# Nanobody edits against an HSF-type DNA-binding domain

The target was an HSF-type DNA-binding domain-containing protein from Neognathae.

Target sequence: MREVPALPRGPAAPAAPSPVPGFLAKLWALLEDPDSDDVICWSRNGENFCILDEQRFAKELLPKYFKHNNISSFIRQLNMYGFRKVIALENGIITAEKSSVIEFQHPFFKQGKAHLLENIKRKV

Starting nanobody, numbered sequentially rather than by an antibody scheme: DVQLQESGGGLVQAGGSLRLSCAASGSIDSMFEIGWWRQAPGKEREFVARILGDGRKKLADSVKGRFTISIDSAENTLALQMNRLKPEDTAVYYCFAIRYGRYWGQGTQVTVSS

Predicted structure:
């Protein structure tokens, strides 16, 4: 007798898109765009993201996705959503002042896990 | 600080193959980017291929289908497999990495004879 497996609803097809703030949606789209990878990309096997080239990011990508060229405003928005800047350490020594890369982390902002974005809350 | 050392260059006839290797002093898995650039005599350094910190790869259009880039995590090395080599591929090939700075190897010569 043929066994009928539990219904293969491919495990909970992602629910209908949850509303996410425009900032997070744009940031996600930016990181998923392969044309941006030379400037901003996923890091640490998709756990974090980083800005590889701050000047190109402000000049080329901020205007395209966020309609401004002010990296301080972009970083302020990251802080408002609870992203944390990753402190650069080299051999146990802080190298933030010499780092050409800016890296950020959020527990719910991970490559391949768009369903977690709805858990990111804006502070105040 | 990251130190990069290339090996595997040499002289090869057109249509032949070479495999370049790059040894890194730091874990390759900690790099935000690692890859290959090349410089032919009298020309500017040009992009060849790279791997990002999430494993995504990119190759220059001029080498797509002929070159393959890979990481051997166990040996902590970056490799460039170069097949169907052309005289136009003649250049010094540099390993390049981004971590908290930008780092270059000293280069390895690849010469493709017709």

All structures and changes in binding were computed, and none was checked by experiment.

## Trial 1

The binder received Asp54→Asn in CDR2 and Gly101→Arg in CDR3, and predicted binding was reduced. Asp54 had rested against target Trp42 and hydrogen-bonded to target Gln111, whereas Asn54 bonded to target Asp37. Arg101 formed a salt bridge with target Glu90. The pose shifted, breaking the backbone hydrogen bond between binder Gly53 and target Asn45 and bringing binder Asp1 near the like-charged Glu90. These costs may have outweighed the gains, but neither edit could be blamed alone. The starting design remained the parent.

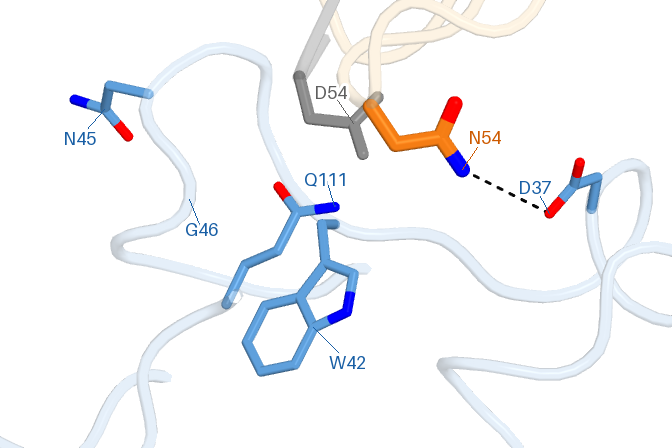
Asp54→Asn, with the old side chain in gray, the new in orange, and target residues including Asp37, Trp42 and Gln111 in blue. Throughout, dashed lines are the polar contacts of just the one model drawn; only those that persist from model to model count as bonds in the text.

## Trial 2

Lys58→Arg in CDR2 with Arg99→Tyr in CDR3 was computed to be strongly unfavorable. The salt bridge from position 58 moved from target Asp38 to its neighbor Asp37. Arg99 had paired with target Glu90, while the neutral tyrosine only grazed target Arg44 and Val101. Losing that charge pair was a plausible cause, although binder Leu52 also lost its contact with target Cys41. The parent was kept.

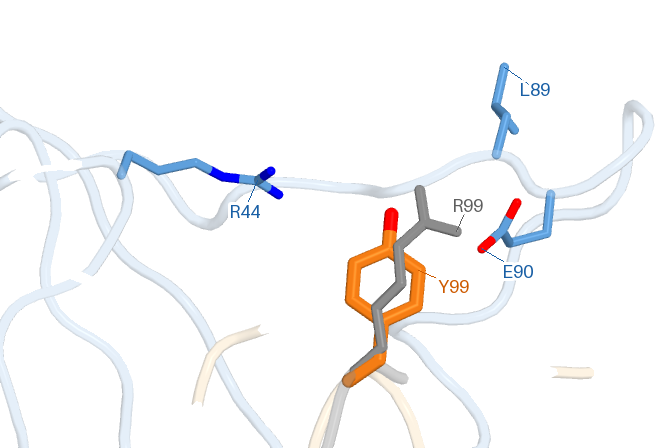
Arg99→Tyr beside target Arg44, Leu89 and Glu90.

## Trial 3

With Gly101→Tyr and Arg102→Lys in CDR3, the nanobody was expected to be a much weaker binder, and the edits were dropped. No reliable bound structure emerged. In the parent, Gly101 had lightly touched target Ser100, and Arg102 had hydrogen-bonded to that serine and to the backbone of target Leu52. Lysine may have lacked the reach for those bonds, or the aromatic ring may have fitted the loop poorly.

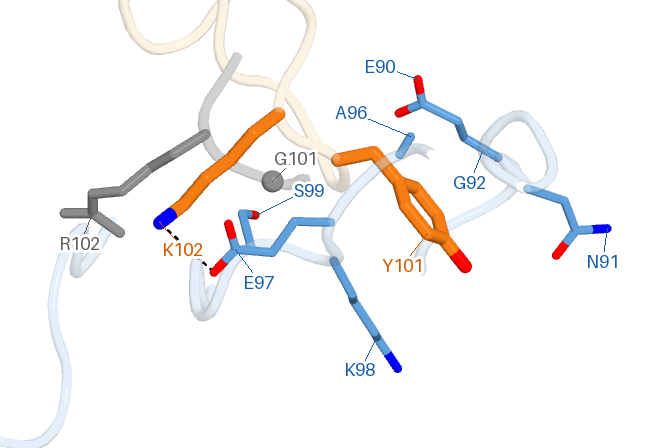
Gly101→Tyr and Arg102→Lys near target Glu90, Glu97 and Ser99.

## Trial 4

The CDR3 edits Arg99→Asn and Tyr100→Phe greatly reduced predicted binding, so the parent stood. The complex was too uncertain to show new contacts. Asparagine could not reproduce the salt bridge from Arg99 to target Glu90, and phenylalanine lacked the hydroxyl with which Tyr100 had bonded to target Arg44. The trial did not separate these effects.

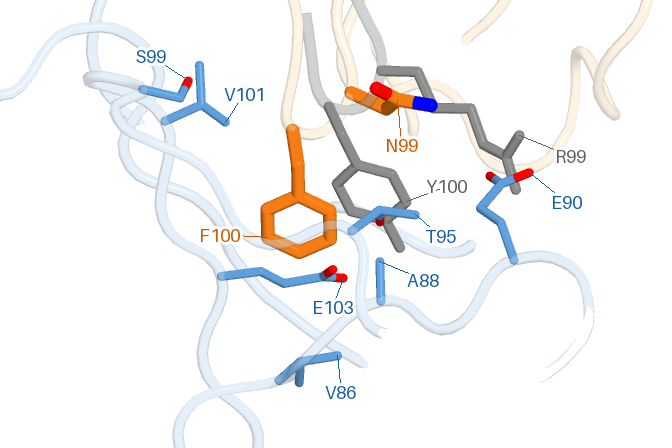
Arg99→Asn and Tyr100→Phe with target Ala88, Glu90, Ser99 and Glu103.

## Trial 5

Gly53→Ala and Asp54→Ser, adjacent in CDR2, were predicted to be severely damaging and were discarded. The variant could not be placed reliably on the target. Gly53 had made a backbone hydrogen bond with target Asn45, and Asp54 had lain against target Trp42 and Gln111. Glycine allows backbone angles that other residues resist, so even a methyl group might have distorted this turn.

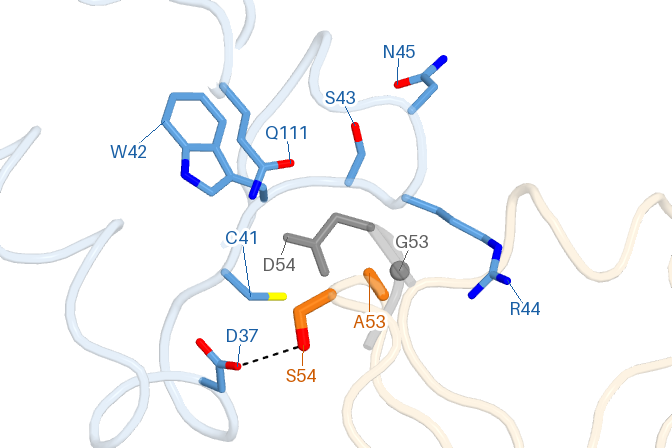
Gly53→Ala and Asp54→Ser near target Trp42, Asn45 and Gln111.

## Trial 6

Predicted binding was sharply reduced by Leu52→Gly in CDR2 together with Gly101→Ser in CDR3, and neither was retained. The binding mode was unresolved. Binder Leu52 had covered target Asp37 and Cys41, so removing its side chain probably left a gap and loosened the loop. Gly101 had made little contact, and the serine's contribution was unknown.

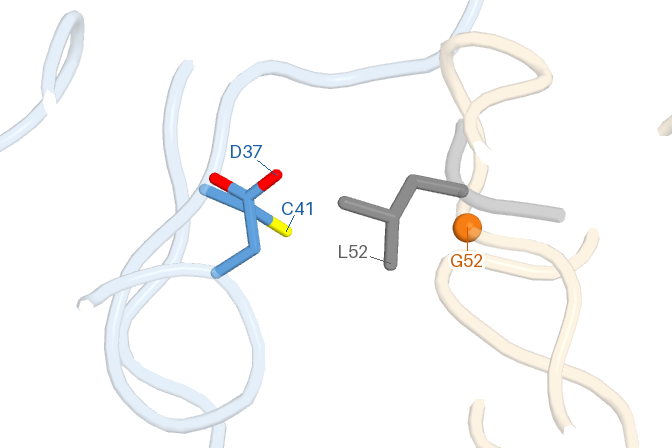
Leu52→Gly opposite target Asp37 and Cys41.

## Trial 7

Phe32→Gln in CDR1 and Leu52→Phe in CDR2 were computed to be highly unfavorable, leaving the parent in place. No dependable pose was found. Phe32 had sat against target Ser43, Cys50, Leu52, Val101 and Glu103, a partly nonpolar patch that a flexible, polar glutamine would probably cover less well. The new ring at binder position 52 may also have crowded target Asp37 and Cys41.

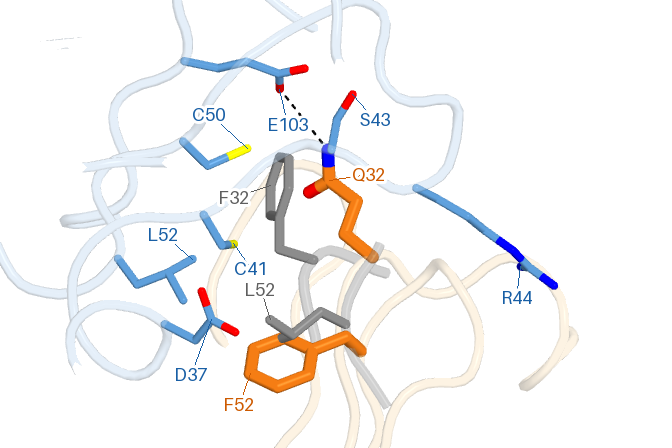
Phe32→Gln and Leu52→Phe with target Asp37, Cys41, Cys50 and Leu52.

## Trial 8

A variant carrying Ile98→Ser and Arg99→Lys in CDR3 was expected to bind far more weakly and was set aside. Its placement was uncertain, leaving only the parent's contacts as clues. Serine removed the hydrophobic bulk that Ile98 had pressed against target Leu52. Lysine kept the charge with which Arg99 had engaged target Glu90, but lacked arginine's broad hydrogen-bonding group. Either difference could have mattered.

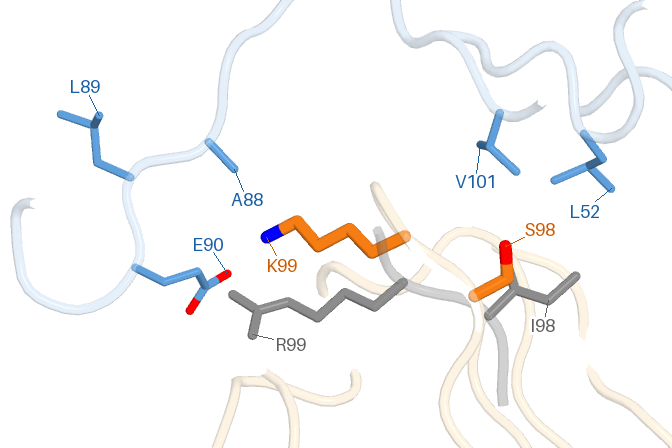
Ile98→Ser and Arg99→Lys near target Leu52, Glu90 and Val101.

## Trial 9

In CDR2, Arg50→Lys with Gly53→Asn was predicted to be very damaging, and the parent stayed. The prediction gave no trustworthy complex. Arg50 had formed salt bridges with target Asp37 and Asp38, an arrangement that lysine's compact charged tip might not sustain. Replacing Gly53 may also have disturbed its backbone bond to target Asn45.

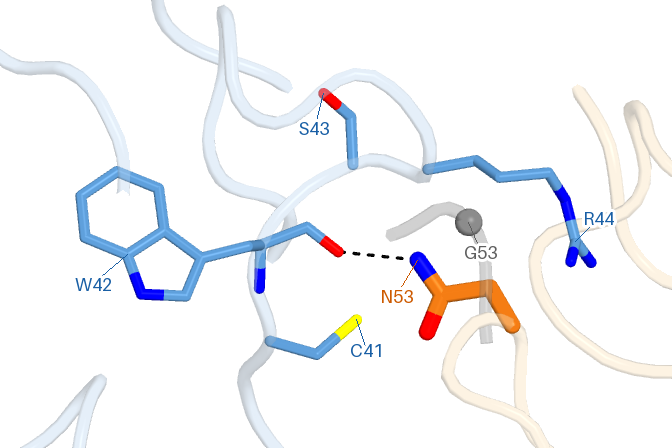
Gly53→Asn beside target Cys41, Trp42, Ser43 and Arg44.

## Trial 10

After Ser30→Asp and Glu33→Met in CDR1, predicted binding was essentially unchanged. Position 30 had no persistent target contact with either side chain. Glu33 had skimmed target Leu52, and methionine only brushed that residue and target Asp38. Both positions appeared peripheral in this pose, and the edits were not carried forward.

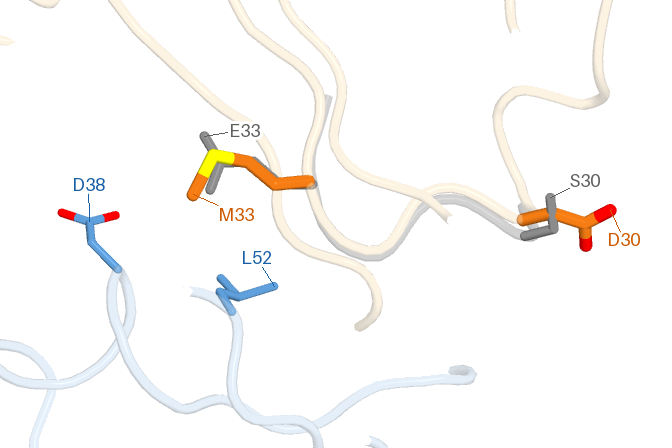
Ser30→Asp and Glu33→Met with target Asp38 and Leu52.

## Trial 11

Gly55→Asp in CDR2 and Gly101→Arg in CDR3 improved predicted binding, and this variant became the parent. Position 55 had no steady contact before or after. Arg101 formed salt bridges with target Glu90 and Glu97, where glycine had only brushed target Ser100. The pose shifted, bringing binder Ile28 against target Arg44 and breaking the bond from binder Gly53 to target Asn45.

A long cationic side chain plausibly suited this acidic target loop. However, Trial 1 had also included Arg101, without the Glu97 bridge, so the accompanying CDR2 edit appeared to matter.

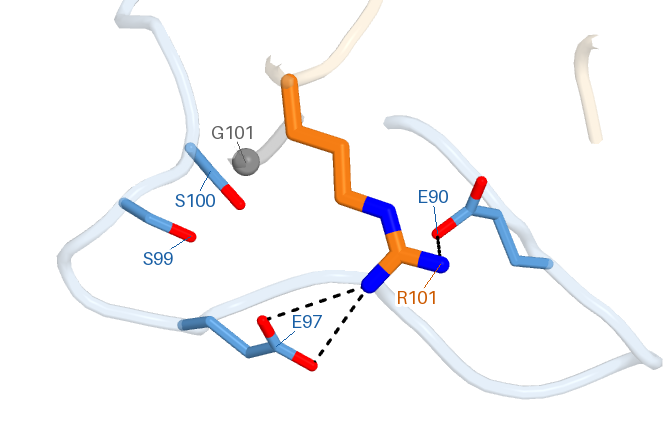
Gly101→Arg near target Glu90, Glu97, Ser99 and Ser100.

## Trial 12

Leu52→Ile in CDR2 with Ile98→Val in CDR3 was computed to be favorable, and both were adopted. Ile52 stayed against target Asp37 and reached target Cys41, a contact leucine had lost in the shifted pose. The backbone hydrogen bond to target Arg44 passed from binder position 52 to Asp54. The smaller Val98 still contacted target Leu52. These branched side chains may have fitted better, even though binder Ile28 left target Arg44 and binder Lys58 lost its bridge to target Asp38.

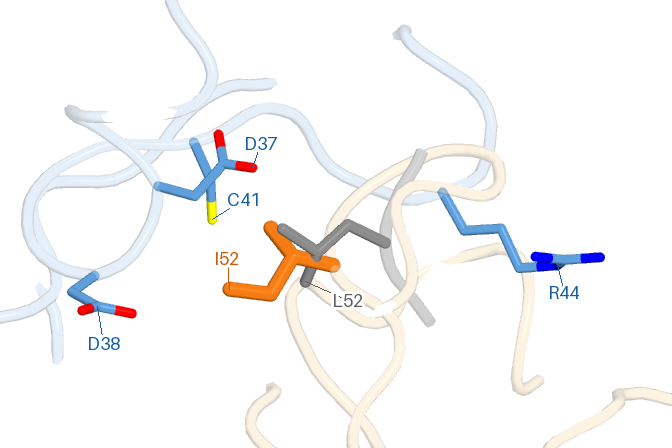
Leu52→Ile beside target Asp37, Asp38, Cys41 and Arg44.

## Trial 13

Asp54→Gln in CDR2 and Tyr100→Phe in CDR3 were predicted to be tolerated, without a gain that would replace the parent. Gln54 kept the bond to target Arg44, which used the binder's backbone. Phe100 still lay against target Ala88, while its backbone bond moved from target Val101 to Ser99. The tyrosine hydroxyl seemed dispensable here, which cast suspicion on Arg99→Asn in Trial 4, although that parent had a different pose.

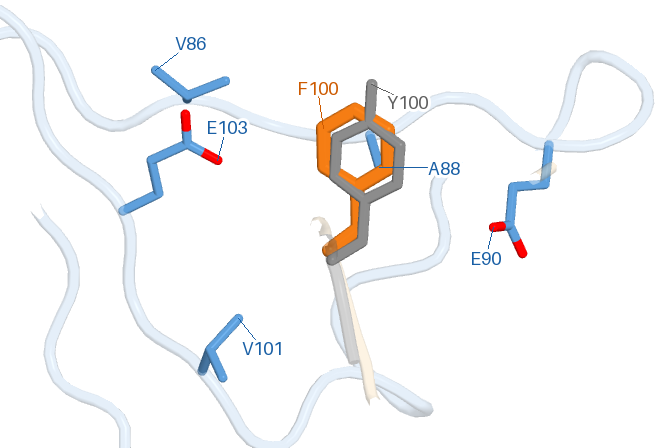
Tyr100→Phe with target Val86, Ala88 and Val101.

## Trial 14

Combining Phe32→Leu in CDR1 with Arg56→Ile in CDR2 greatly reduced predicted binding, and both were rejected. No well-defined complex was obtained. In the parent, Phe32 had nestled among target Cys41, Trp42, Ser43, Asn48, Phe49, Cys50 and Glu103. Arg56 had paired with target Asp37 and hydrogen-bonded to the backbone of target Leu31 and Glu32. Leucine probably filled the ring's site incompletely, and isoleucine could supply none of arginine's polar interactions.

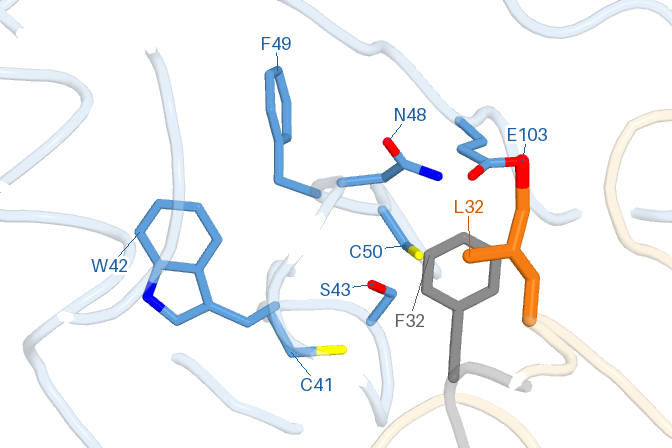
Phe32→Leu among target Cys41, Trp42, Phe49, Cys50 and Glu103.

## Trial 15

With Arg56→Lys and Lys58→Asn in CDR2, the design was expected to be a weaker binder, so the parent was retained. Lys56 still touched target Asp37 and bonded to the backbone of target Pro34. It lacked arginine's salt bridge and its bonds to target Leu31 and Glu32. Position 58 only grazed target Asp38 either way, making position 56 the likelier cause. Binder Tyr100 also lost its backbone bond with target Val101.

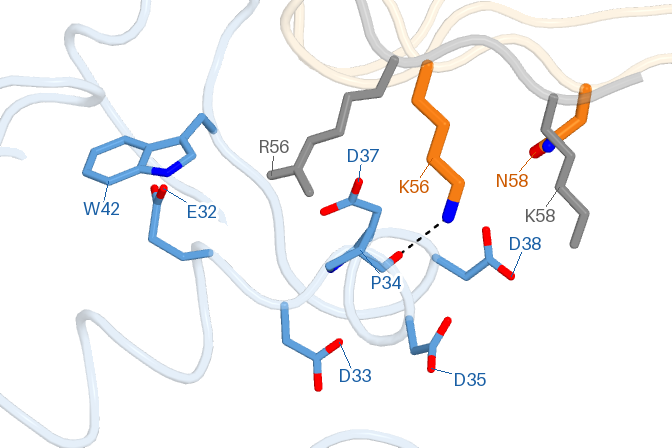
Arg56→Lys and Lys58→Asn near target Glu32, Pro34, Asp37 and Asp38.

## Trial 16

Ser30→Thr in CDR1 and Asp54→Asn in CDR2 were predicted to be advantageous and entered the parent. Threonine, like serine, made only glancing contact with target Ser43 and Asn45. Asn54 kept its backbone bond to target Arg44 and added a side-chain bond to that residue's backbone. An amide can donate a hydrogen bond where a carboxylate cannot, which may explain the gain. In Trial 1, Asn54 had bonded to target Asp37 instead, so its value probably depended on its surroundings.

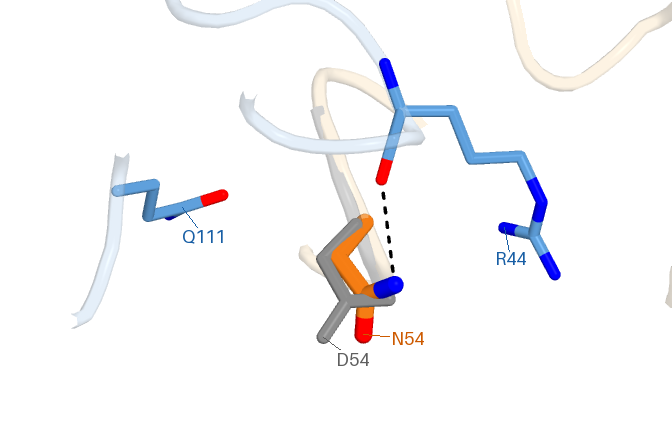
Asp54→Asn with target Arg44 and Gln111.

## Trial 17

Gly53→Lys in CDR2 with Arg102→Leu in CDR3 was computed to be very unfavorable and was not kept. Where glycine had made only faint contact, Lys53 paired with target Asp37, lay against target Trp42 and bonded to the backbone of target Leu31. However, binder Asp29, Ile52 and Asn54 lost interactions with target Asn45, Cys41 and Arg44, respectively, suggesting that the added bulk displaced its neighbors. Leu102 also lost arginine's bond to the backbone of target Leu52 and found no lasting replacement.

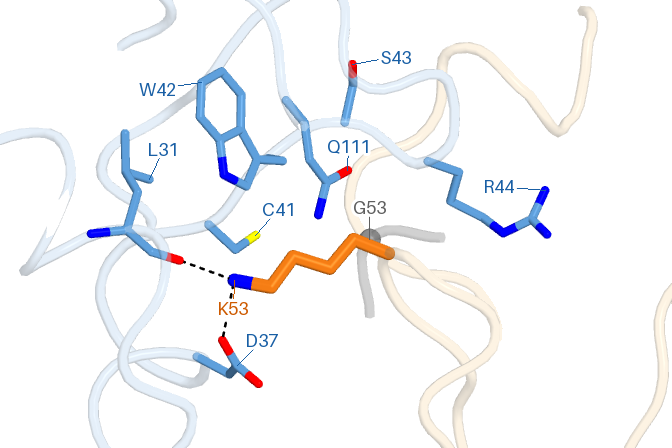
Gly53→Lys near target Leu31, Asp37, Trp42 and Arg44.

## Trial 18

Arg50→Tyr in CDR2 and Arg99→His in CDR3 left predicted binding far below that of the parent, which was kept. Tyr50 replaced a salt bridge to target Asp38 with a hydrogen bond. Arg99 had by now paired with target Glu103, which the shorter, mostly neutral histidine scarcely reached. Binder Tyr100 lost its backbone bond with target Val101. A restored bridge from binder Lys58 to target Asp38 apparently could not compensate.

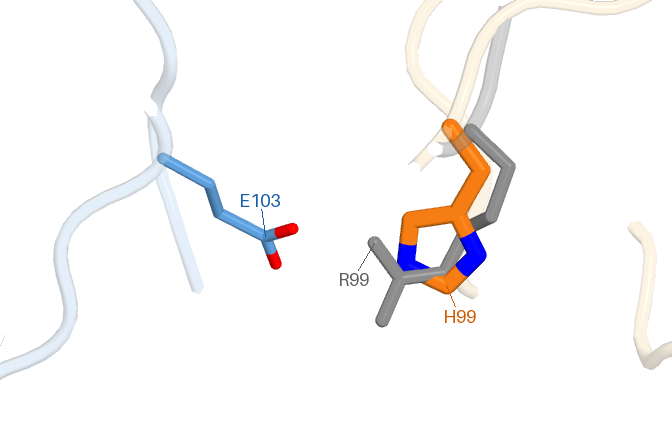
Arg99→His opposite target Glu103.

## Final design

The best design came from Trial 16, with predicted binding greatly improved over the start. It carried Ser30→Thr, Leu52→Ile, Asp54→Asn, Gly55→Asp, Ile98→Val and Gly101→Arg.

Final sequence: DVQLQESGGGLVQAGGSLRLSCAASGSIDTMFEIGWWRQAPGKEREFVARIIGNDRKKLADSVKGRFTISIDSAENTLALQMNRLKPEDTAVYYCFAVRYRRYWGQGTQVTVSS

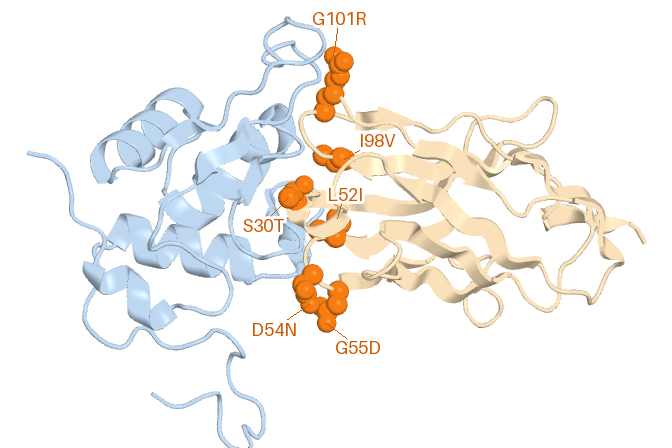
The final complex, with the target in pale blue, the binder in pale orange, and side chains that differ from the start as orange spheres.

## What the predictions favored

The predictions favored a hydrophobic center flanked by arginines, although paired edits left each position's role an inference. Binder Phe32 supplied an aromatic ring against the target strands around Cys41 and Cys50. The branched Ile52 and Val98 met target Cys41 and Leu52, respectively, and either tyrosine or phenylalanine at binder position 100 covered target Ala88.

Around this center, binder Arg50, Arg56, Arg99 and Arg101 paired with target Asp38, Asp37, Glu103 and Glu90, respectively. Binder Asn54 and Arg102 offered hydrogen bonds to the target backbone, while positions 30 and 33 appeared more permissive.

The predictions argued against replacing those arginines, even with lysine, removing the ring at binder position 32, or stripping the hydrophobic side chains from positions 52 and 98. They also favored keeping Gly53, since every variant with a side chain there was expected to bind much more weakly.